Substitutions at the interface of a minibinder with a ferritin/DPS domain protein

A helical glutamate marks the binding site on the target, a ferritin/DPS domain-containing protein from Streptomycetaceae. Beside it lies a nonpolar patch of leucine, methionine and valine, bordered by more acidic residues. The binder is a 93-residue minibinder. All structures and binding effects reported here are computed, and none is measured.

Target sequence: MNSPMAAESGCDLMKRLAKDLKLSIAKTQEHADQVASRIAELEAQANPDQSQISALKQALEVLRKKIEDERASLSELEDVISENC

Starting binder sequence: NHVPGLRIMRLKIAIFALFTNKKGEEVSYALFQSKRDPSKFILIIKDKDGDSPVTLPASRFDEEFESVLDELGASDDIKAELMKEFREFVEEQ

The predicted pose of the binder on its target:
């Protein structure tokens, strides 16, 4: 058949999606680590800004939930790749 | 039929799409059935902001997928073709 997608197979597309998802997880983890470090810095101050700390803790939970979701989806995708490629 | 700015690749176990949204941005995504919960489909969306997985229940697929396409800025003709093709894929699983 013709090669409308630059000759990339469905298996190649799924593997590239998995690679991109792994990179997204790494970037989200790095962001979560930076937020956690910022919280620790603020908590170590003599007069910590509790409003800012609370906001950062909420942002950290969002990032950690995103990582959980991305890891679960990657595991599902890797199963599909393993069984069909 | 041909829909400008839309490409679909349909496999037995996954369906892929690439489209240009109303803002001129490229959006791509893949849909496959969850092995862990076959009543659910996993949609992985790639756009300029990164990858975003979304879980879509089969029982509400049309409503939830259409909502996702609206959020991604799909034009009416792209949305109609995607709804048709992705519904058929889901029904075949």
């Amino acid at each position: 058949m013709n090669s409308p997608m630059a000759a990339e197979s469905g298996c190649d597309l799924m593997k590239r999606l998995a690679k991109d998802l792994k990179l997204s997880i790494a970037k989200t983890q790095e962001h979560a680590d930076q937020v956690a470090s910022r919280i620790a810095e603020l908590e170590a101050q003599a007069n910590p800004d509790q409003s800012q700390i609370s906001a950062l803790k909420q942002a950290l939970e969002v990032l950690r939930k995103k990582i959980e979701d991305e890891r679960a989806s990657l595991s599902e995708l890797e199963d599909v790749i393993s069984e069909n490629c | 039929n041909h829909v400008p700015g839309l490409r679909i690749m349909r496999l037995k176990i996954a369906i892929f799409a690439l489209f240009t949204n109303k803002k001129g941005e490229e959006v791509s995504y893949a849909l496959f059935q969850s092995k862990r919960d076959p009543s659910k489909f996993i949609l992985i969306i790639k756009d300029k902001d990164g990858d975003s997985p979304v879980t879509l229940p089969a029982s509400r697929f049309d409503e939830e997928f259409e909502s996702v396409l609206d959020e991604l800025g799909a034009s009416d003709d792209i949305k109609a073709e995607l709804m048709k093709e992705f519904r058929e894929f889901v029904e075949e699983q």

In the starting model, the binder loop of Ser34, Lys35 and Arg36 gathers around that glutamate, target Glu76. Binder strand residues Phe16, Phe32 and Ile44 cover the nonpolar patch, and binder Lys46 pairs with target Asp20. Each trial modifies the running best, initially the starting design, and is compared with it.

In trial 1, S34R appears in the prediction to impair binding severely. Binder Ser34 hydrogen bonds to target Glu76, whereas the arginine variant cannot be placed reliably on the target. Although a positive charge would seem to suit this acidic surface, the loop position probably lacks room for so long a side chain.

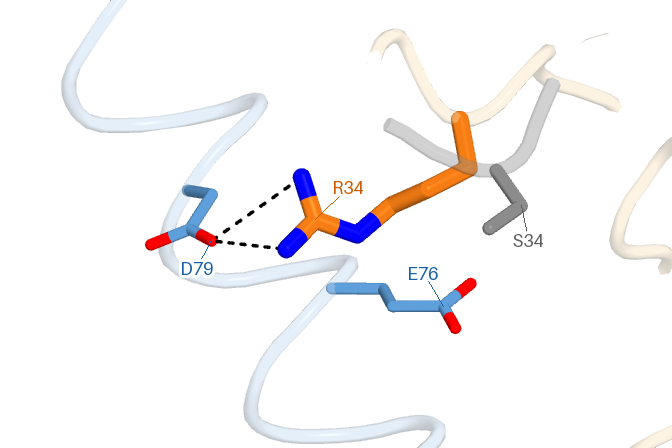
S34R is shown with target Glu76 and Asp79, with the old side chain in gray, the new one in orange and target residues in blue. Throughout, dashed lines are the polar contacts of just the one model drawn; the description keeps to bonds found in a majority of the models.

The predicted effect of A14L+F32Y, in trial 2, is to reduce binding sharply. Binder loop residue Ala14 only grazes target Met14, while Phe32, on strand 3, rests against target Glu76, Leu77 and Val80. The variant yields no dependable complex. Crowding by leucine or burial of the tyrosine hydroxyl could be responsible, but the two are not separated.

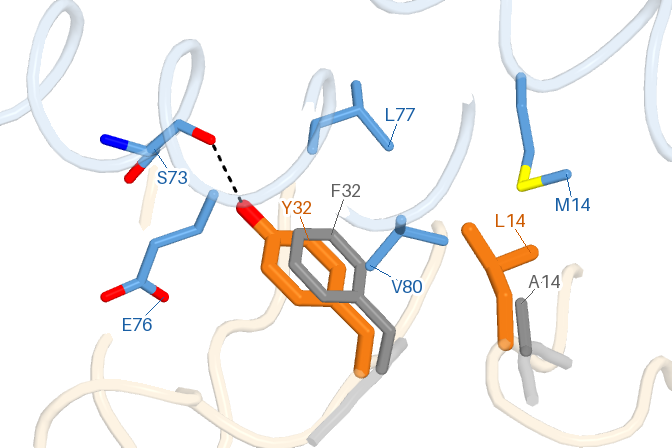
A14L+F32Y is shown with target Met14, Ser73, Glu76, Leu77 and Val80.

In the R36T variant of trial 3, predicted recognition of the target is poorer. Binder Arg36 hydrogen bonds to target Ser75 and lies against Glu76, forming a salt bridge with it. With threonine, the binding arrangement is uncertain. The loss of these contacts may matter in this design, or a β-branched residue may fit the loop poorly.

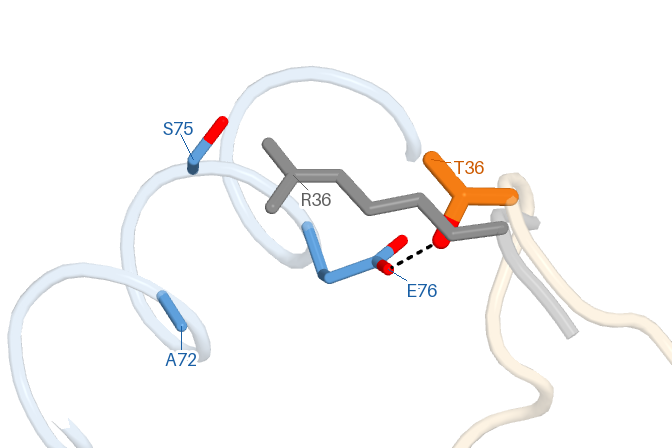
R36T is shown with target Ala72, Ser75 and Glu76.

In trial 4, grafting I13D+P53S onto the running best improves its predicted grip on the target. Binder loop residue Ile13 lies against target Met14 and Asn84; aspartate instead hydrogen bonds to Asn84 through both side chain and backbone, despite the like charge of nearby target Glu83. On binder strand 5, Pro53 touches target Asp69, Glu70 and Ser73, while serine hydrogen bonds to Ser73.

The binder also shifts. Its Met9 moves from target Met5 and Leu13 to Ser9, its Phe16 replaces its Leu11 against target Gly10, and its Asp51 approaches target Asp20. The new hydrogen bonds plausibly help, though neither substitution can be credited alone. Both are carried forward.

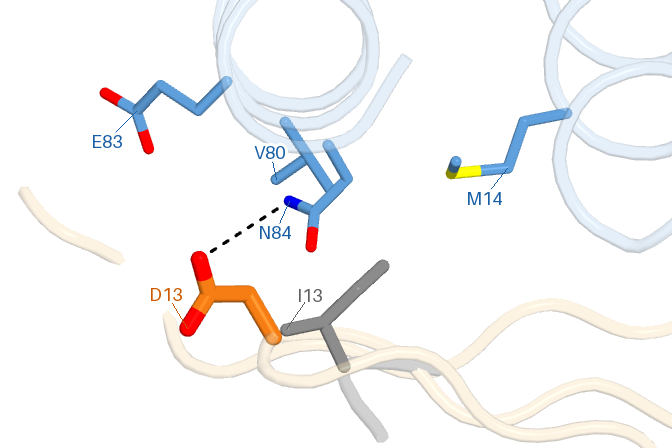
I13D is shown with target Met14, Val80, Glu83 and Asn84.

Next to the running best, the S59E variant of trial 5 is predicted to bind about equally well. Neither serine nor glutamate at this binder loop position makes a lasting contact with the target, which likely explains the indifference. Ser59 stays.

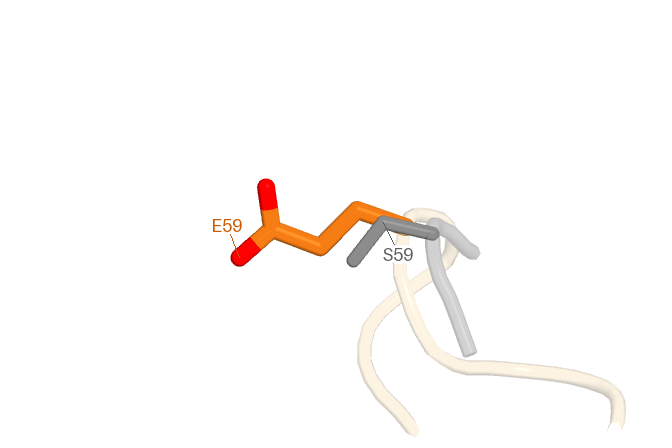
S59E is shown, with no target residue close enough to be drawn.

The binder carrying Y29M, in trial 6, outperforms the running best in computed binding. Tyrosine and methionine at this strand 3 position both make only marginal contact with target Leu13 and Leu17, so the contacts do not explain the gain. Y29M is carried forward.

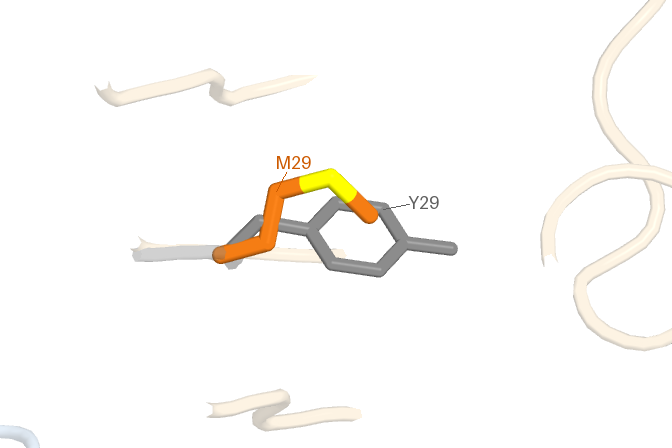
Y29M is shown, with no target residue close enough to be drawn.

In trial 7, M9P+K46L appears to impair modelled binding. On binder strand 1, Met9 rests on target Ser9, whereas proline merely brushes Ala6 and Ser9. On strand 4, leucine trades the salt bridge between Lys46 and target Asp20 for contact with target Arg16 and Leu17. Binder Leu11 takes over from Asp13 in packing against target Asn84, and binder Ile44 reaches target Leu77. Either the lost charge or proline's disturbance of a strand could be the cause, and neither substitution is kept.

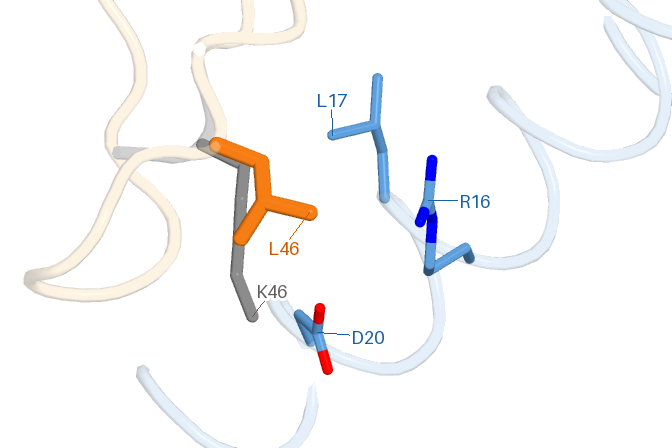
K46L is shown with target Arg16, Leu17 and Asp20.

What S28F does in trial 8 is reduce predicted binding. Binder Ser28, on strand 3, hydrogen bonds to target Arg16, while phenylalanine lies against target Met5, Leu13 and Leu17. Other contacts rearrange, with binder Leu11 displacing Phe16 at target Gly10 and binder Asp51 moving from target Asp20 toward Ser24. The added nonpolar contact apparently does not make up for the lost hydrogen bond and altered seating.

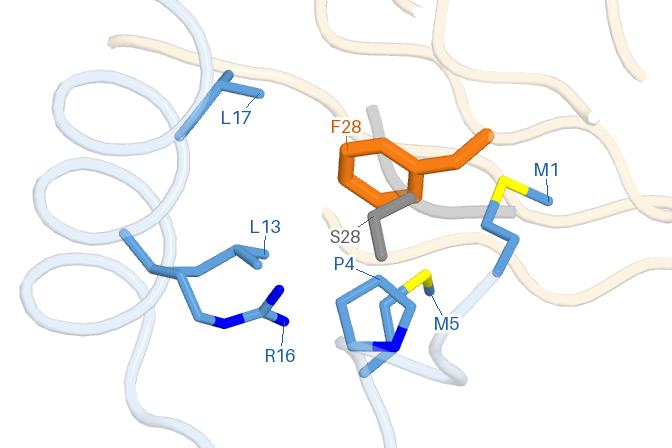
S28F is shown with target residues including Met5, Leu13, Arg16 and Leu17.

In the R36S+K46L variant of trial 9, computed recognition of the target is far poorer. In the running best, binder Arg36 leans on target Glu76, now without a salt bridge, and binder Lys46 pairs with target Asp20. The variant has no trustworthy placement. Removing both positive charges opposite an acidic surface may be the cause, but their shares are unresolved.

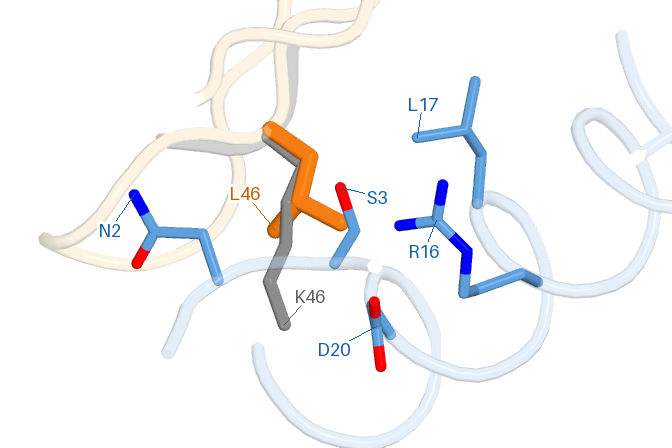
K46L is shown with target residues including Arg16, Leu17 and Asp20.

In trial 10, adding K35G+K46L to the running best greatly loosens its predicted grip. Glycine keeps the backbone hydrogen bond from binder position 35 to target Glu76 but loses the salt bridge to Glu83. Binder Leu46 contacts target Arg16, Leu17 and Asp20 without pairing charges, and binder Leu11 gains contact with target Asn84. Weaker electrostatic attraction, perhaps with a more flexible loop, is a reasonable explanation.

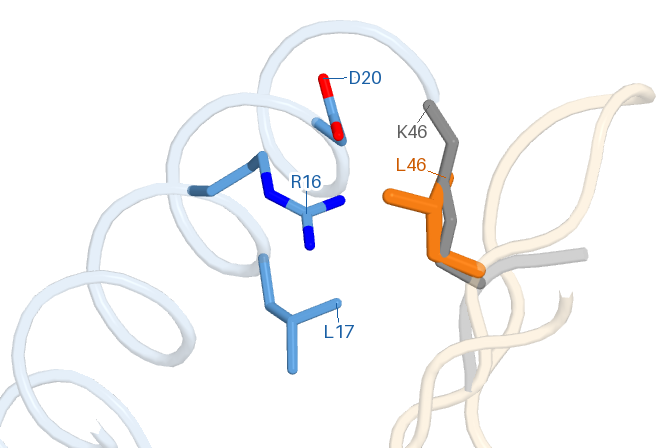
K46L is shown beside target Arg16, Leu17 and Asp20.

Next to the running best, the F16V variant of trial 11 is predicted to bind better. Binder Phe16, on strand 2, contacts target Gly10, Leu13 and Met14, and valine retains Leu13 and Met14. Binder Leu11 now meets target Met14, and the backbone at binder Lys12 and Asp13 gains hydrogen bonding to target Asn84. The smaller side chain, well suited to a strand, may let the neighbouring loop settle closer. F16V is carried forward.

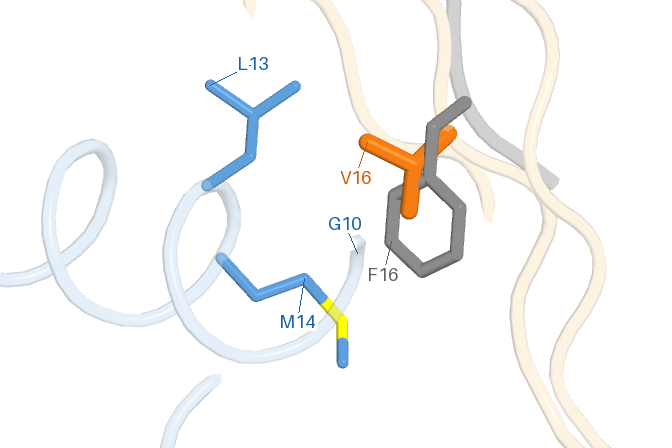
F16V is shown with target Gly10, Leu13 and Met14.

The binder carrying D13R+K46L, in trial 12, underperforms the running best in predicted binding. Binder Arg13 replaces the like-charge approach to target Glu83 with a salt bridge and touches Val80, but keeps only the backbone hydrogen bond to Asn84. Binder Leu46 again exchanges the salt bridge with target Asp20 for packing. Every variant containing K46L so far fares worse, which casts suspicion on it, although none tests it alone.

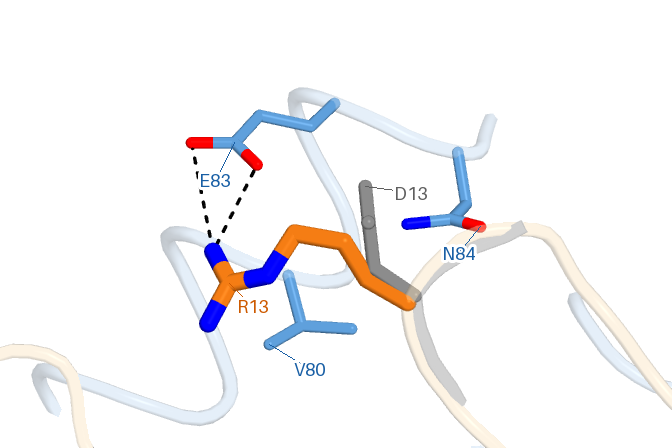
D13R is shown with target Val80, Glu83 and Asn84.

In trial 13, A30K appears to impair computed binding severely. Binder Ala30, on strand 3, sits just within reach of target Met14 and Leu17, and the lysine variant gives no reliable complex. A long, charged side chain is probably hard to accommodate against this nonpolar patch.

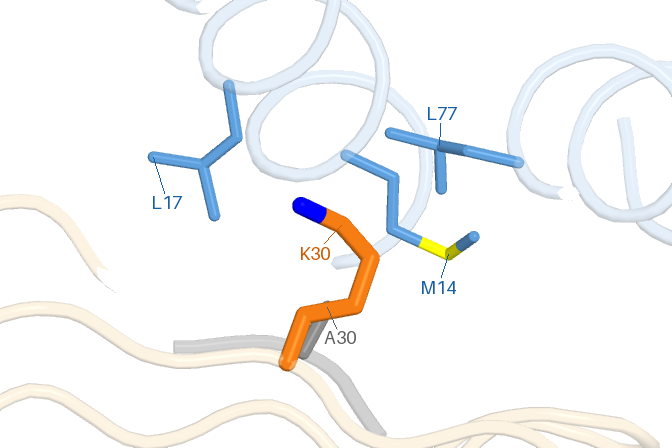
A30K is shown with target Met14, Leu17 and Leu77.

The expected effect of F32N, in trial 14, is to reduce binding. The ring of binder Phe32 spans target Glu76, Leu77 and Val80, whereas asparagine reaches only Val80. Binder Ile44 picks up contact with target Ser73 and Leu77, but this seemingly cannot replace the broad nonpolar face of the ring.

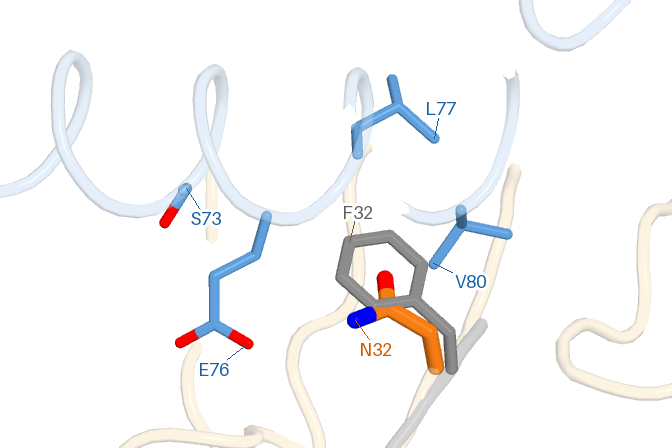
F32N is shown with target Ser73, Glu76, Leu77 and Val80.

In the D51A variant of trial 15, predicted recognition of the target is better. Binder Asp51, on strand 5, hydrogen bonds to the backbone of target Leu21 but places its negative charge near target Asp20. Alanine stays against both residues and makes a backbone hydrogen bond to target Ser24. Binder Ile44 gains contact with target Leu77, and binder Ser53 a backbone hydrogen bond to target Glu70. Relief of repulsion probably contributes, and the gain comes even though binder Lys46 loses its salt bridge to Asp20. D51A is carried forward.

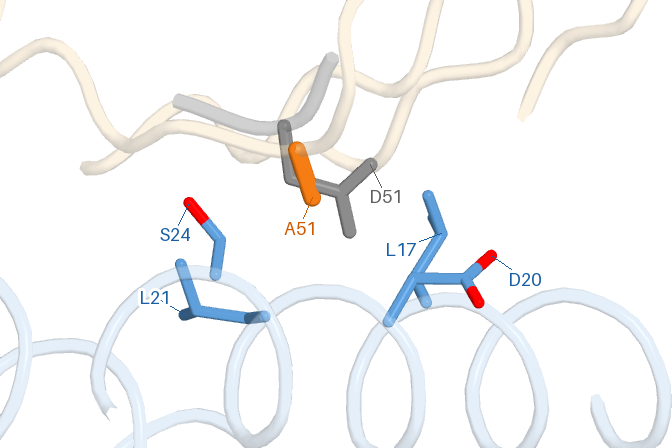
D51A is shown with target Leu17, Asp20, Leu21 and Ser24.

In trial 16, grafting D13S+D77E onto the running best leaves its predicted grip essentially unchanged. Binder Ser13 preserves the hydrogen bonds to target Asn84 and adds one to Glu83, while binder position 77, on helix 2, has no persistent target contact in either form. This suggests that hydrogen bonding matters more than charge at position 13. The pair is not adopted.

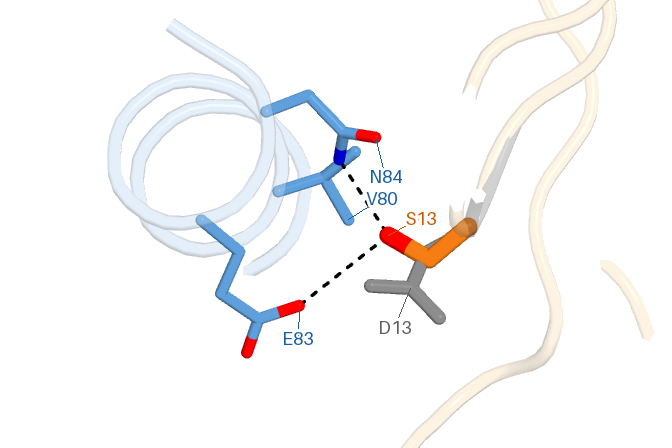
D13S is shown with target Val80, Glu83 and Asn84.

Next to the running best, the L31F variant of trial 17 is expected to bind about as well. Neither side chain at this binder strand 3 position engages the target consistently. Binder Arg7 and Leu18 gain contacts with target Met5, without evident benefit, and Leu31 stays.

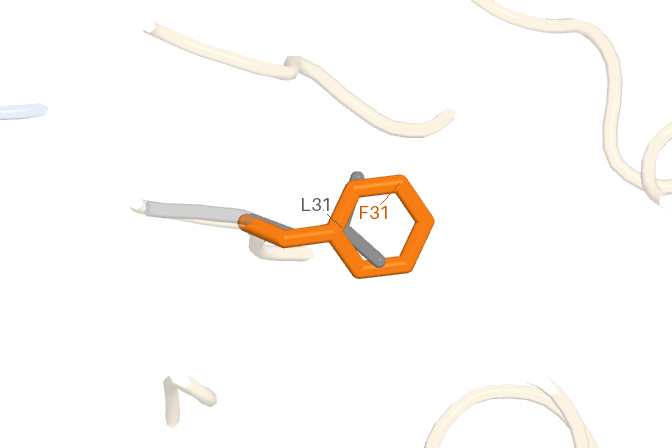
L31F is shown, with no target residue close enough to be drawn.

The binder carrying R36S, in trial 18, roughly matches the running best in modelled binding. Binder Arg36 rests on target Ala72 and Glu76, and serine instead hydrogen bonds to Glu76, which may compensate. Arginine is retained but seems dispensable here. The earlier losses with R36T and R36S+K46L may reflect threonine's branching, the accompanying K46L or the different parent designs.

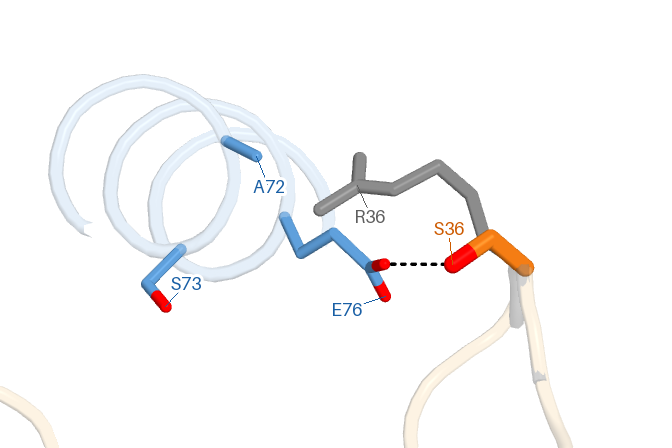
R36S is shown with target Ala72, Ser73 and Glu76.

In trial 19, A14P appears to have no appreciable effect on predicted binding. Binder Ala14 skims target Met14 and Val80, while proline sits against both and Asn84. Binder Glu26 gains a salt bridge to target Arg16, but binder Lys12 loses its hydrogen bond to target Asn84, and binder Arg36 its packing against target Glu76. The changes may cancel, and Ala14 stays.

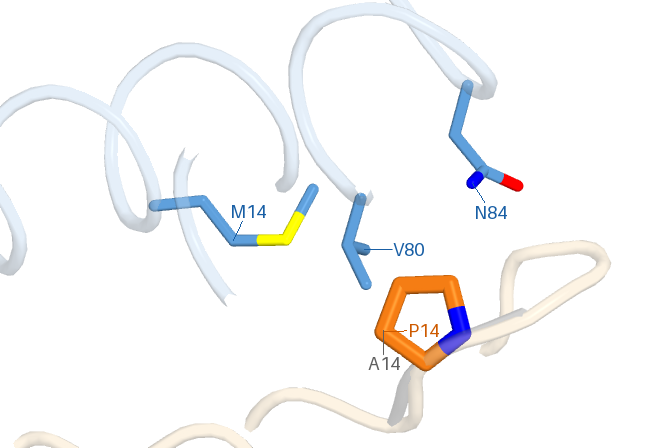
A14P is shown with target Met14, Val80 and Asn84.

The best design overall carries I13D+F16V+Y29M+D51A+P53S. It is predicted to bind far better than the starting design, and its interface is modelled with confidence.

Final binder sequence: NHVPGLRIMRLKDAIVALFTNKKGEEVSMALFQSKRDPSKFILIIKDKDGASSVTLPASRFDEEFESVLDELGASDDIKAELMKEFREFVEEQ

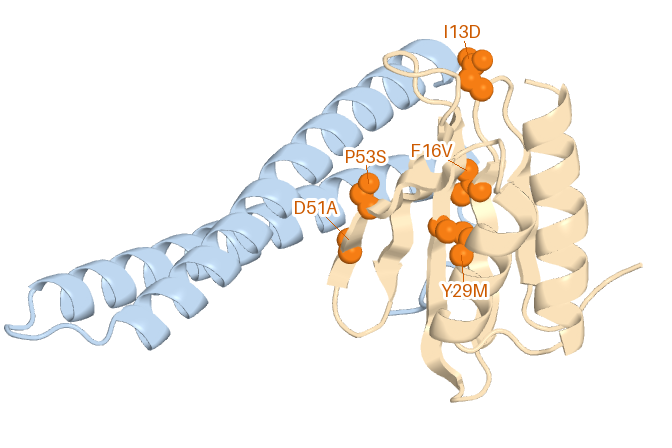
The final complex is shown with the target in pale blue, the binder in pale orange and the side chains that differ from the start as orange spheres.

Against this target, the predictions favor a closely fitted nonpolar centre. Binder Phe32 covers target Leu77 and Val80, binder Ile44 meets target Leu17, Leu21 and Leu77, and a compact valine at position 16 suits target Leu13 and Met14. Small residues are preferred at binder positions 28 and 30, and methionine is preferred to tyrosine at 29 for reasons the contacts leave open.

Around that centre, they favor polar groups matched to an acidic rim: binder Ser34 and the Lys35 backbone bonded to target Glu76, the Lys35 side chain paired with target Glu83, and arginine or serine at 36. Binder position 13 takes a short hydrogen-bonding residue facing target Asn84, position 53 a serine facing target Ser73, and position 46 a lysine near target Asp20, although these preferences rest on paired substitutions. Position 51 does better with a small, neutral side chain. The changes to avoid are bulk at 28, long charged residues at 30 or 34, a small polar residue at 32, an acid beside target Asp20, and the joint removal of positive charges facing the rim.